Biochemist: Let's begin with the surface the binder covers. The target is an ArsR family transcriptional regulator from Halobellus salinus, and the covered patch pairs one helix with a neighbouring strand, part greasy and part acidic.
Target sequence: MCPDIDDIDLKILQQIEADFDVSLETVANKLDLSKSAVHYRIQKLKDEEIINSVTADVDPFALGLEVVSLTDVSVTHREGYSENIGEEIMTIDGVEQVYYTMGDVDFVAVSRVQTRSQLNDLIEEVVAIDGVNETSSKFVLEEFHGARNISANLTQSGRDAILDP
Starting binder, a 64-residue minibinder: SYLYPAGDDEYEAQANEDDLVFVYRRGDKWRVMILMLEGMQVHNFDTLAEAMAFAEDYIEAARQ

The predicted pose of the binder on its target:
Amino acid sequence: MCPDIDDIDLKILQQIEADFDVSLETVANKLDLSKSAVHYRIQKLKDEEIINSVTADVDPFALGLEVVSLTDVSVTHREGYSENIGEEIMTIDGVEQVYYTMGDVDFVAVSRVQTRSQLNDLIEEVVAIDGVNETSSKFVLEEFHGARNISANLTQSGRDAILDP
Amino acid sequence: SYLYPAGDDEYEAQANEDDLVFVYRRGDKWRVMILMLEGMQVHNFDTLAEAMAFAEDYIEAARQ
Repeated sequence: MCPDIDDIDLKILQQIEADFDVSLETVANKLDLSKSAVHYRIQKLKDEEIINSVTADVDPFALGLEVVSLTDVSVTHREGYSENIGEEIMTIDGVEQVYYTMGDVDFVAVSRVQTRSQLNDLIEEVVAIDGVNETSSKFVLEEFHGARNISANLTQSGRDAILDP
Repeated sequence: SYLYPAGDDEYEAQANEDDLVFVYRRGDKWRVMILMLEGMQVHNFDTLAEAMAFAEDYIEAARQ
């Protein structure tokens, strides 16, 4: 689904994602709009569920969350098993994200914990889920961070597709 | 067998210089855990025989 957003809406989204503390005045000045016009557009974006939440980007190192792994999860493809396994994996403390993938591997989980022992416990919980056959975890040696904003994923052709459907 | 008893319902082996293999029971399942420098694998089996066969195959391949 491609919501009906215009160029101004896209620019507002980029400003908000780039700076959690950005003020309406700052955005309005950058876009040559009134504060009330910016406020109205942000409220519209929230009402249309284009903006779902605003959260802090907390440095994991500050919480000691230095052990990162990518875990491939293979499951038994029996009636009823795969429908909830992804959700069950997501309930496990330390699991950051779960992807249901095409191919030989059914799920890929990203986990972030403080210690190797915590990672082992997490994997034991995953494997205990009914229907999970095996896991294969890779330890992450280094994590490279870009801006954590979804609008940065737009290529020029992607922007054109939104603005000129 | 390439694996040695390590306790009740537990077996272990050094597969090669870097890899460790454990076979152990959890509830009605037998698990094989393979610890490697770059990660780990955990496999579920219904029987000890299946788990041991898998672990032994892994160790044999790892020593080639």
What touches what at the outset?

Structural biologist: On the target's helix, E124 meets the binder's Y24, R26 and R31. The binder's M40 and V42 pack on greasy target residues, including I123. Binder residues 38 to 44 run along the target strand from N133 to F139, joined by backbone H-bonds. Nothing here was measured in a laboratory: the structures and the effects on binding are all computed, so real binding remains unknown. Edits are tried on the parent sequence, which changes only when predicted binding improves.

Biochemist: First trial: Y24→L and R26→L on strand 3, with L37→P and E38→I in the loop. Does the binder now bind the target more or less avidly?

Structural biologist: Far less avidly, by prediction. The model finds no dependable pose, so there are no new contacts to read. In the parent sequence, Y24 H-bonds to E124 and R26 forms a salt bridge with it. Leucine can do neither, which may be part of the trouble.

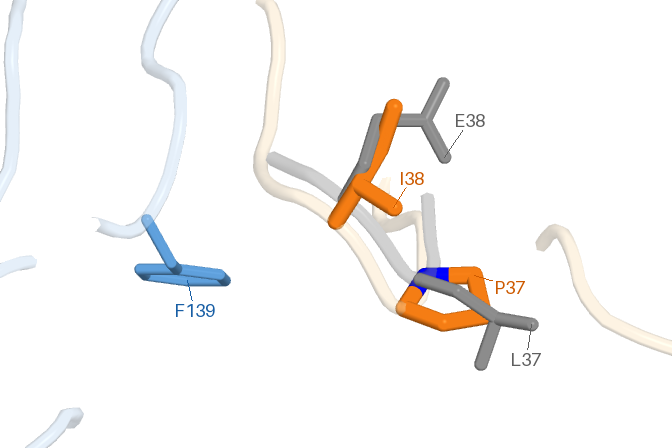
Close-up of E38→I and L37→P near target residue F139, with old side chains gray, new ones orange and the target blue. Dashes in these pictures mark polar contacts in a single prediction; the description keeps to bonds found in a majority of the models.

Biochemist: Next trial: R31→Y on strand 4, L37→I in the loop and V42→N on strand 5. Stronger binder, weaker binder, or no change?

Structural biologist: Weaker binder, the model says. Y31 still packs on V127 but loses R31's salt bridge with E124. N42 keeps its backbone H-bond with T135 and its packing on V127, but not V42's packing on I123. I37 touches F139 as lightly as leucine did. Polar asparagine probably suits that greasy spot poorly.

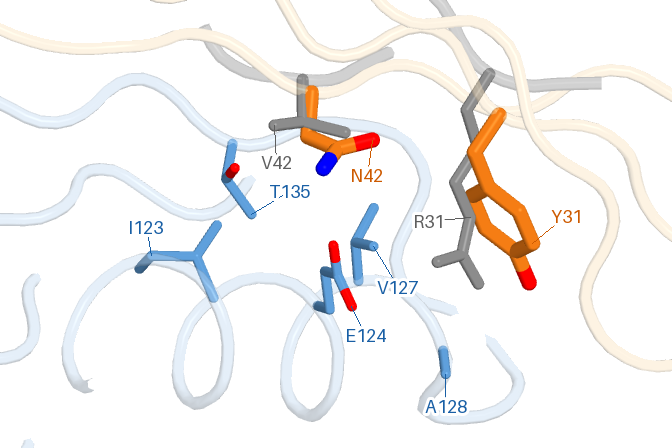
Close-up of V42→N and R31→Y, with target residues I123, E124, V127, A128 and T135.

Biochemist: Now L37→I again, with M40→E and Q41→N on strand 5. Good or bad for binding?

Structural biologist: Bad, in the prediction. M40 packs on L119, I123 and F139; E40 keeps only I123, plus the backbone H-bond with S137. N41 gains an H-bond to S136 and still packs there, yet the set loses overall. A negative charge is likely a poor fit among those greasy residues.

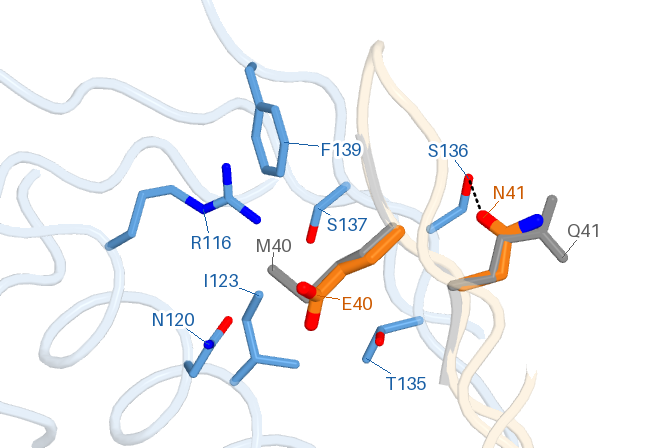
Close-up of M40→E and Q41→N, with target residues including I123, S136, S137 and F139.

Biochemist: Then M33→Q on strand 4, E38→I, and G39→Y at the start of strand 5. Is this trio deleterious to binding of the target?

Structural biologist: Yes, strongly deleterious as modelled. No reliable pose emerges, so contacts can't explain the result. G39 lies close to S137, K138 and F139 in the parent sequence, and a bulky tyrosine may crowd that spot.

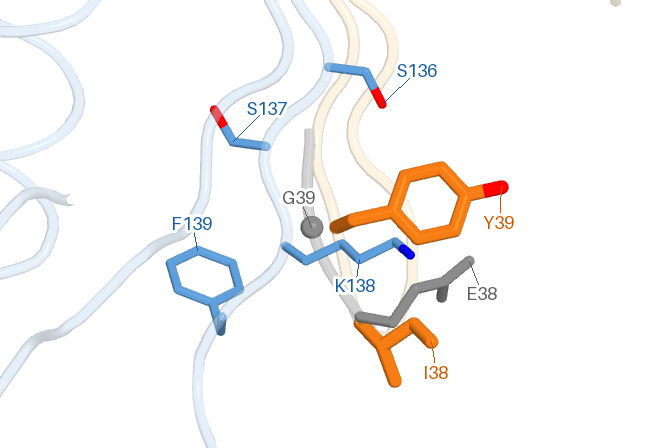
Close-up of E38→I and G39→Y, with target residues S136, S137, K138 and F139.

Biochemist: If I introduce L37→T, G39→A and N44→S, the last on strand 5, does binding go down?

Structural biologist: Yes, it is expected to drop. N44's side chain H-bonds to the backbones of V127 and V132. S44 loses both and gains nothing in return, keeping only the backbone H-bond with N133. Serine's shorter side chain may not reach. T37 and A39 still make only slight contact.

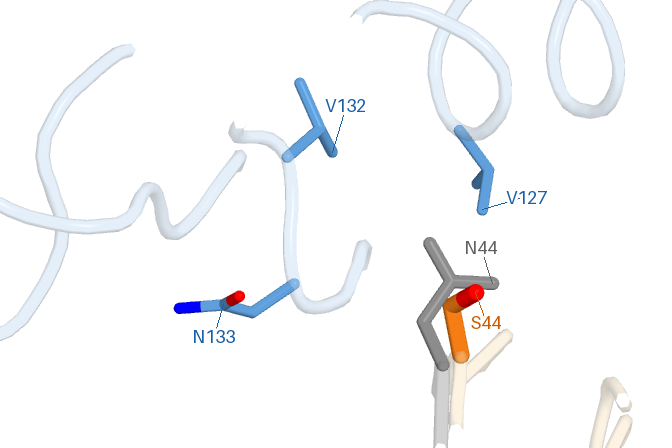
Close-up of N44→S, with target residues V127, V132 and N133.

Biochemist: Can you tell me whether the R31→Q, L35→T, E38→Y variant is better, worse, or the same as the parent sequence? Residue 35 is on strand 4.

Structural biologist: Worse, by computation. Q31 loses the salt bridge with E124 and merely grazes V127, where R31 packed. T35 brushes R116, while Y38 preserves the backbone H-bond with F139. Glutamine has no charge to offer E124 and, here, little packing to compensate, which probably hurts.

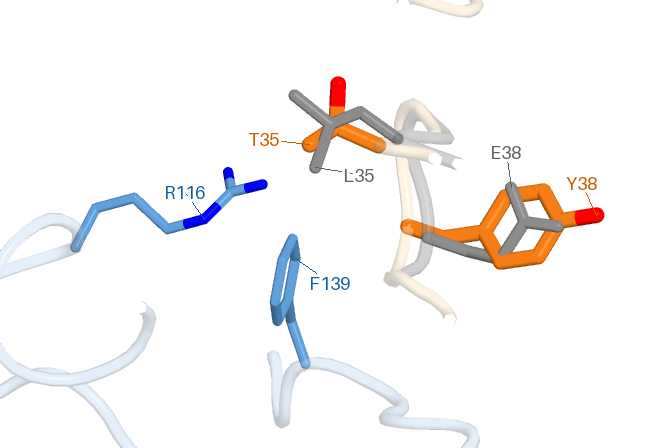
Close-up of E38→Y and L35→T, with target residues R116 and F139.

Biochemist: Next, L35→A, L37→K, M40→I and N44→F. More avid or less?

Structural biologist: Much less avid, according to the model, and again without a trustworthy pose. Which edit matters most is unclear. One candidate is F44, whose side chain can't form the H-bonds that N44 makes to the target's backbone.

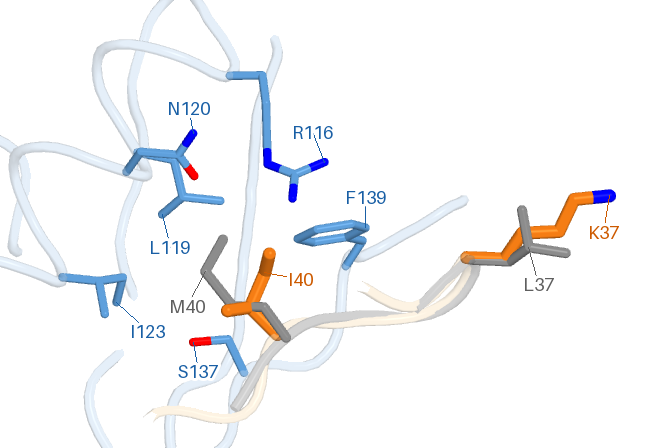
Close-up of M40→I and L37→K, laid onto the earlier design's pose, with target residues including L119, I123 and F139.

Biochemist: Sort R26→F, E38→N and N44→R into a bin: stronger, weaker, or no change.

Structural biologist: Weaker, and by a large predicted margin. The binding pose can't be trusted, so new contacts are unavailable. R26 normally pairs its positive charge with E124's negative one. Phenylalanine has no charge, a plausible contributor.

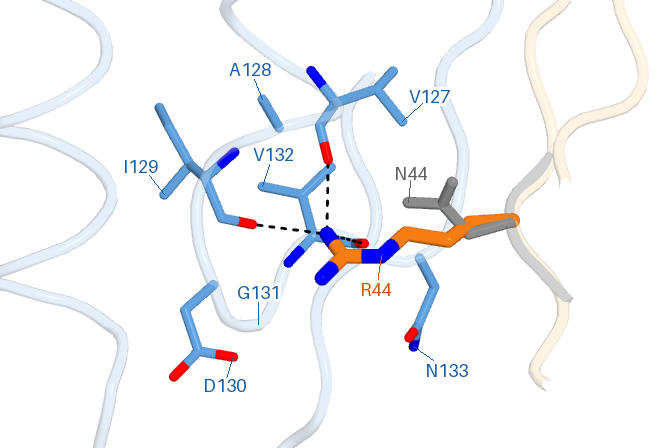
Close-up of N44→R, with target residues including V127, V132 and N133.

Biochemist: Y24→F, L35→I and V42→I: good or bad for binding?

Structural biologist: Bad, and severely so in the prediction. There is no settled pose to interpret. Y24→F removes the hydroxyl, and with it the H-bond to E124, which may contribute. The trial doesn't separate that edit from the two isoleucines.

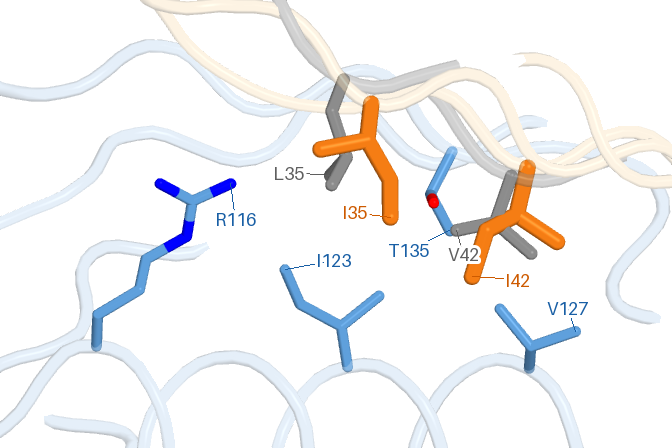
Close-up of V42→I and L35→I, with target residues R116, I123, V127 and T135.

Biochemist: Is the combination Y24→V, R31→D and E38→Q deleterious?

Structural biologist: Yes, highly deleterious as computed, with no firm pose. R31 sits opposite E124 in the parent sequence. Aspartate swaps a positive charge for a negative one there, so repulsion is a reasonable suspicion.

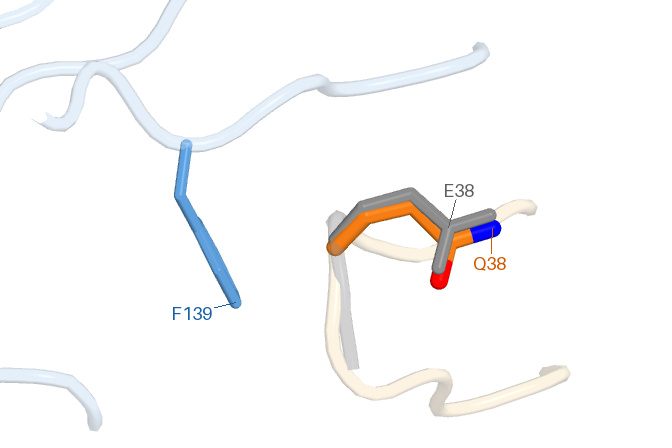
Close-up of E38→Q, with target residue F139.

Biochemist: If I introduce R31→K, M40→K and H43→M, does binding go down?

Structural biologist: Yes, it is predicted to fall sharply, and the pose is lost. K31 at least keeps a positive charge. K40 is the likelier problem, since it puts a charge where M40 packs on L119, I123 and F139.

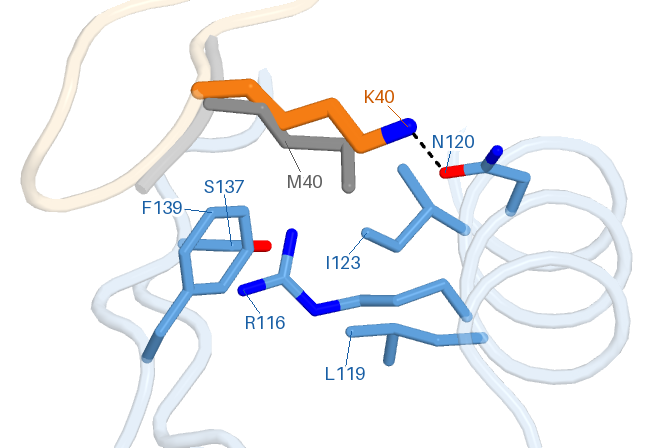
Close-up of M40→K, with target residues including L119, I123, S137 and F139.

Biochemist: How does R31→Q, L35→R, H43→Y compare with the parent sequence: better, worse, or the same?

Structural biologist: Worse, on the model's reckoning. Q31 still packs on V127 but loses the salt bridge with E124. Y43 packs on E134 without H43's H-bond, and Y24's H-bond to E124 disappears too. R35 just grazes N120, while R26 gains packing on E124 and A128. The lost polar links probably outweigh that gain.

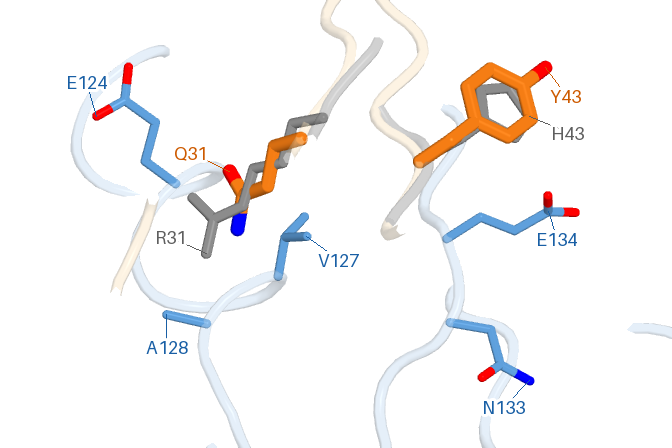
Close-up of R31→Q and H43→Y, with target residues E124, V127, A128, N133 and E134.

Biochemist: Now L37→Q, E38→Y, G39→N and V42→T. More or less avid?

Structural biologist: Less avid, the prediction says. T42 gains H-bonds to T135 and keeps the backbone one, but gives up V42's packing on I123 and V127. Y38 holds its backbone H-bond with F139 and adds packing on L141. Q37 and N39 change little. Perhaps the extra H-bonds don't repay the lost greasy contact.

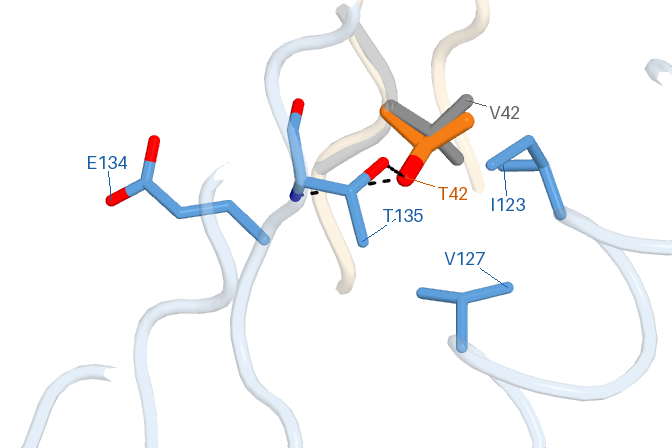
Close-up of V42→T, with target residues I123, V127, E134 and T135.

Biochemist: Which bin for L35→Y, M40→S and N44→H?

Structural biologist: Weaker binder, with a large predicted loss. Y35 gains packing on N120, but S40 keeps only its backbone H-bond with S137. H44 retains one H-bond, from its side chain to N133's backbone. Y24's packing on E124 and V42's on I123 also vanish. Small, polar serine probably leaves the greasy patch poorly filled.

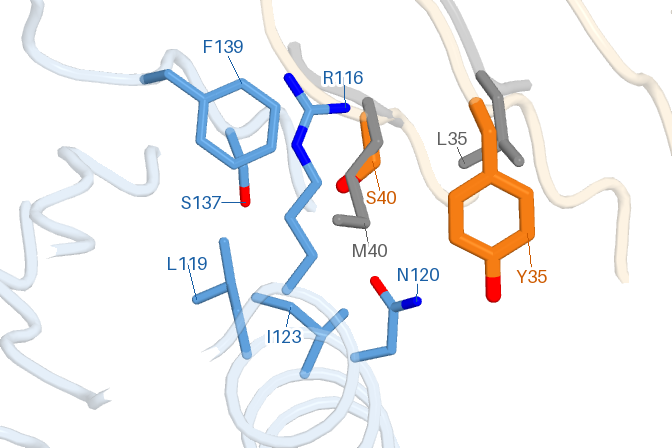
Close-up of M40→S and L35→Y, with target residues including L119, N120, I123 and F139.

Biochemist: M33→N, E38→Y and M40→T: good or bad?

Structural biologist: Bad, as modelled. T40 still packs on F139 and keeps the backbone H-bond with S137, but loses L119 and I123. N33 gives up a faint contact with E124, while Y38 keeps its backbone H-bond. Threonine is smaller than methionine and likely covers less of the greasy surface.

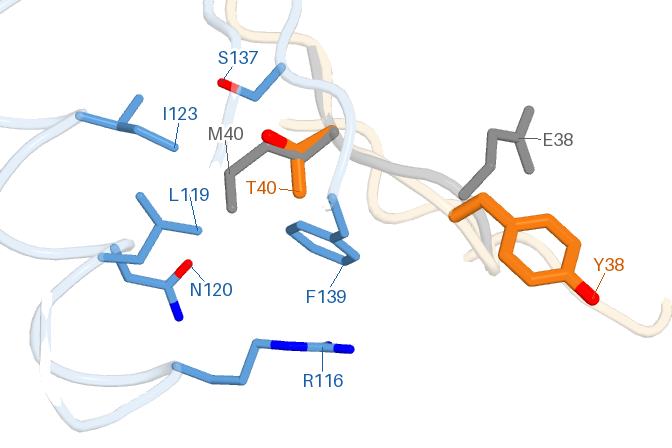
Close-up of M40→T and E38→Y, with target residues including L119, I123, S137 and F139.

Biochemist: Are R31→I, L35→K and N44→D deleterious together?

Structural biologist: Yes, very much so by prediction, with no usable pose. N44 pairs with N133, right beside the acidic E134 in the target's sequence. Adding aspartate's negative charge there may be unfavourable, though the trial can't isolate it.

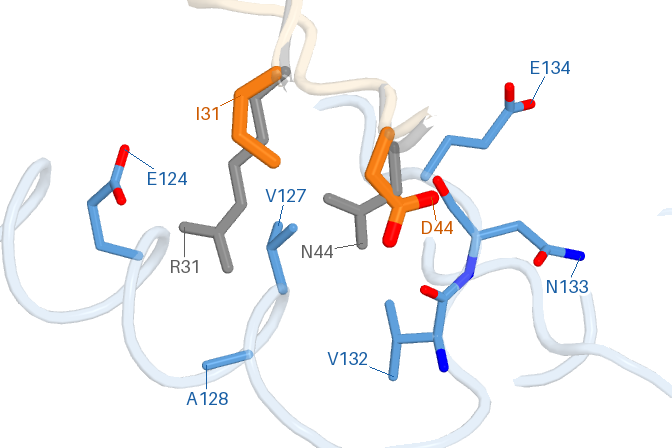
Close-up of N44→D and R31→I, laid onto the earlier design's pose, with target residues including E124, V127, N133 and E134.

Biochemist: And if I introduce R31→W, V42→I and N44→T, does binding go down?

Structural biologist: No, it is expected to go up. W31 gives up the salt bridge but packs on E124, V127 and A128. I42 packs on I123, E124 and V127. T44 loses N44's H-bonds to V127 and V132, yet gains packing on N133 and a side-chain H-bond to its backbone. Y24 stops packing on E124. Tryptophan's broad aromatic surface may make up for the missing charge, but the three edits came together. All three join the parent sequence.

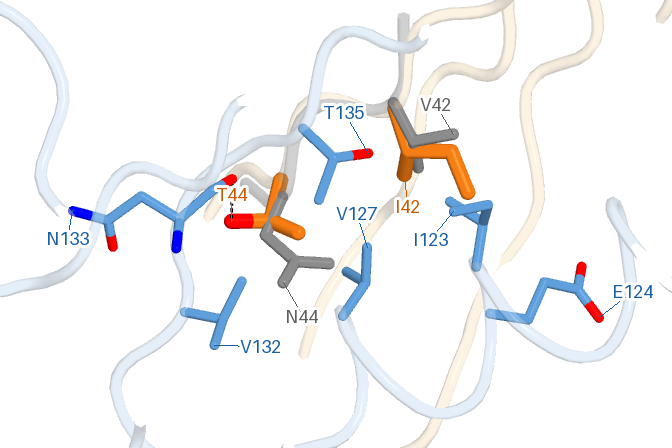
Close-up of V42→I and N44→T, with target residues I123, E124, V127, V132, N133 and T135.

Biochemist: On that updated parent sequence, take D19→I on strand 3, M33→K, M40→F and E56→D on helix 1. Better, worse, or the same?

Structural biologist: Better, again by prediction. M33 had been packing on E124; K33 forms a salt bridge with it and an H-bond to N120. M40 had been packing on N120 and I123; F40 packs on L119, I123, S137 and F139. I42 loses its packing on I123 and E124. Residues 19 and 56 touch nothing on the target, so contacts don't reveal their share. Lysine's positive charge suits E124, a likely help. All four edits are carried forward.

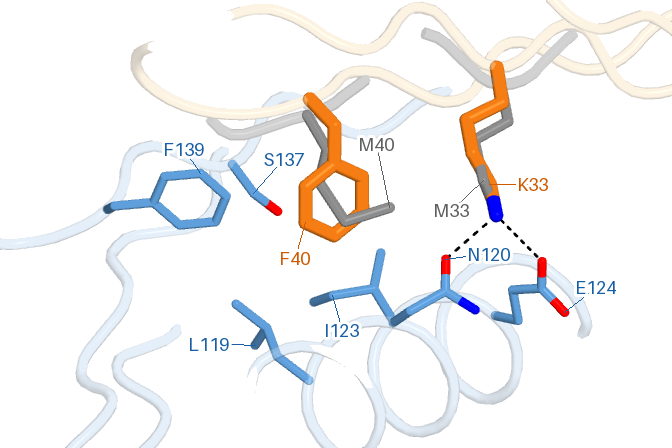
Close-up of M40→F and M33→K, with target residues L119, N120, I123, E124, S137 and F139.

Biochemist: So which design finishes on top?

Structural biologist: This one, carrying I19, W31, K33, F40, I42, T44 and D56, and predicted to bind far better than the start.
Final binder: SYLYPAGDDEYEAQANEDILVFVYRRGDKWWVKILMLEGFQIHTFDTLAEAMAFADDYIEAARQ

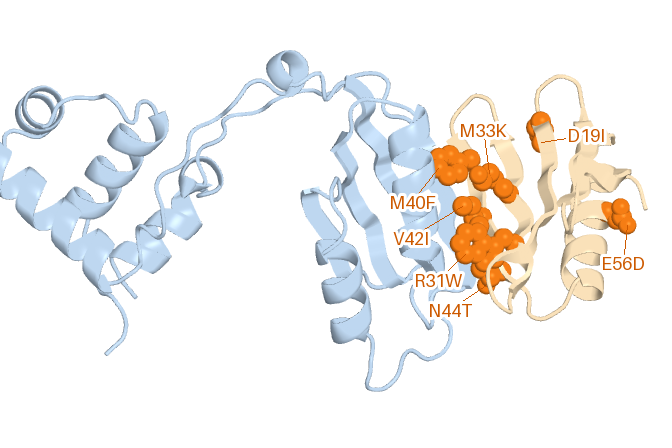
The whole final complex, target pale blue and binder pale orange, with side chains that differ from the start as orange spheres.

Biochemist: What does this target want from a binder, then?

Structural biologist: The predictions favor meeting E124 with polar and positive groups: Y24 for its H-bond, R26 and K33 for salt bridges. Every set that replaced Y24 or R26 did badly, though never with either edit alone.

Position 31 can trade its charge for broad aromatic packing, as W31 does. Tyrosine there sat in a losing set, so being aromatic is no guarantee.

Position 40 wants a large greasy side chain, with phenylalanine the favored choice. Sets with charged or small polar residues there all lost. Isoleucine's set did too, for reasons we can't separate.

Position 42 also looks greasy: asparagine and threonine came in losing sets, while isoleucine appeared in both a losing and a winning one. At 44, threonine is the only replacement found in a winning set; serine, phenylalanine, arginine, histidine and aspartate all came in losing ones.

Keeping H43 for E134 and Q41 for S136 seems prudent, as does leaving G39 small. At 38, the backbone H-bond with F139 survives even with tyrosine, so the side chain's role is unsettled. Above all, avoid negative charge near E124 and any charge in the greasy patch around I123 and F139. These are leanings from computation, and only an experiment could show whether the binder binds.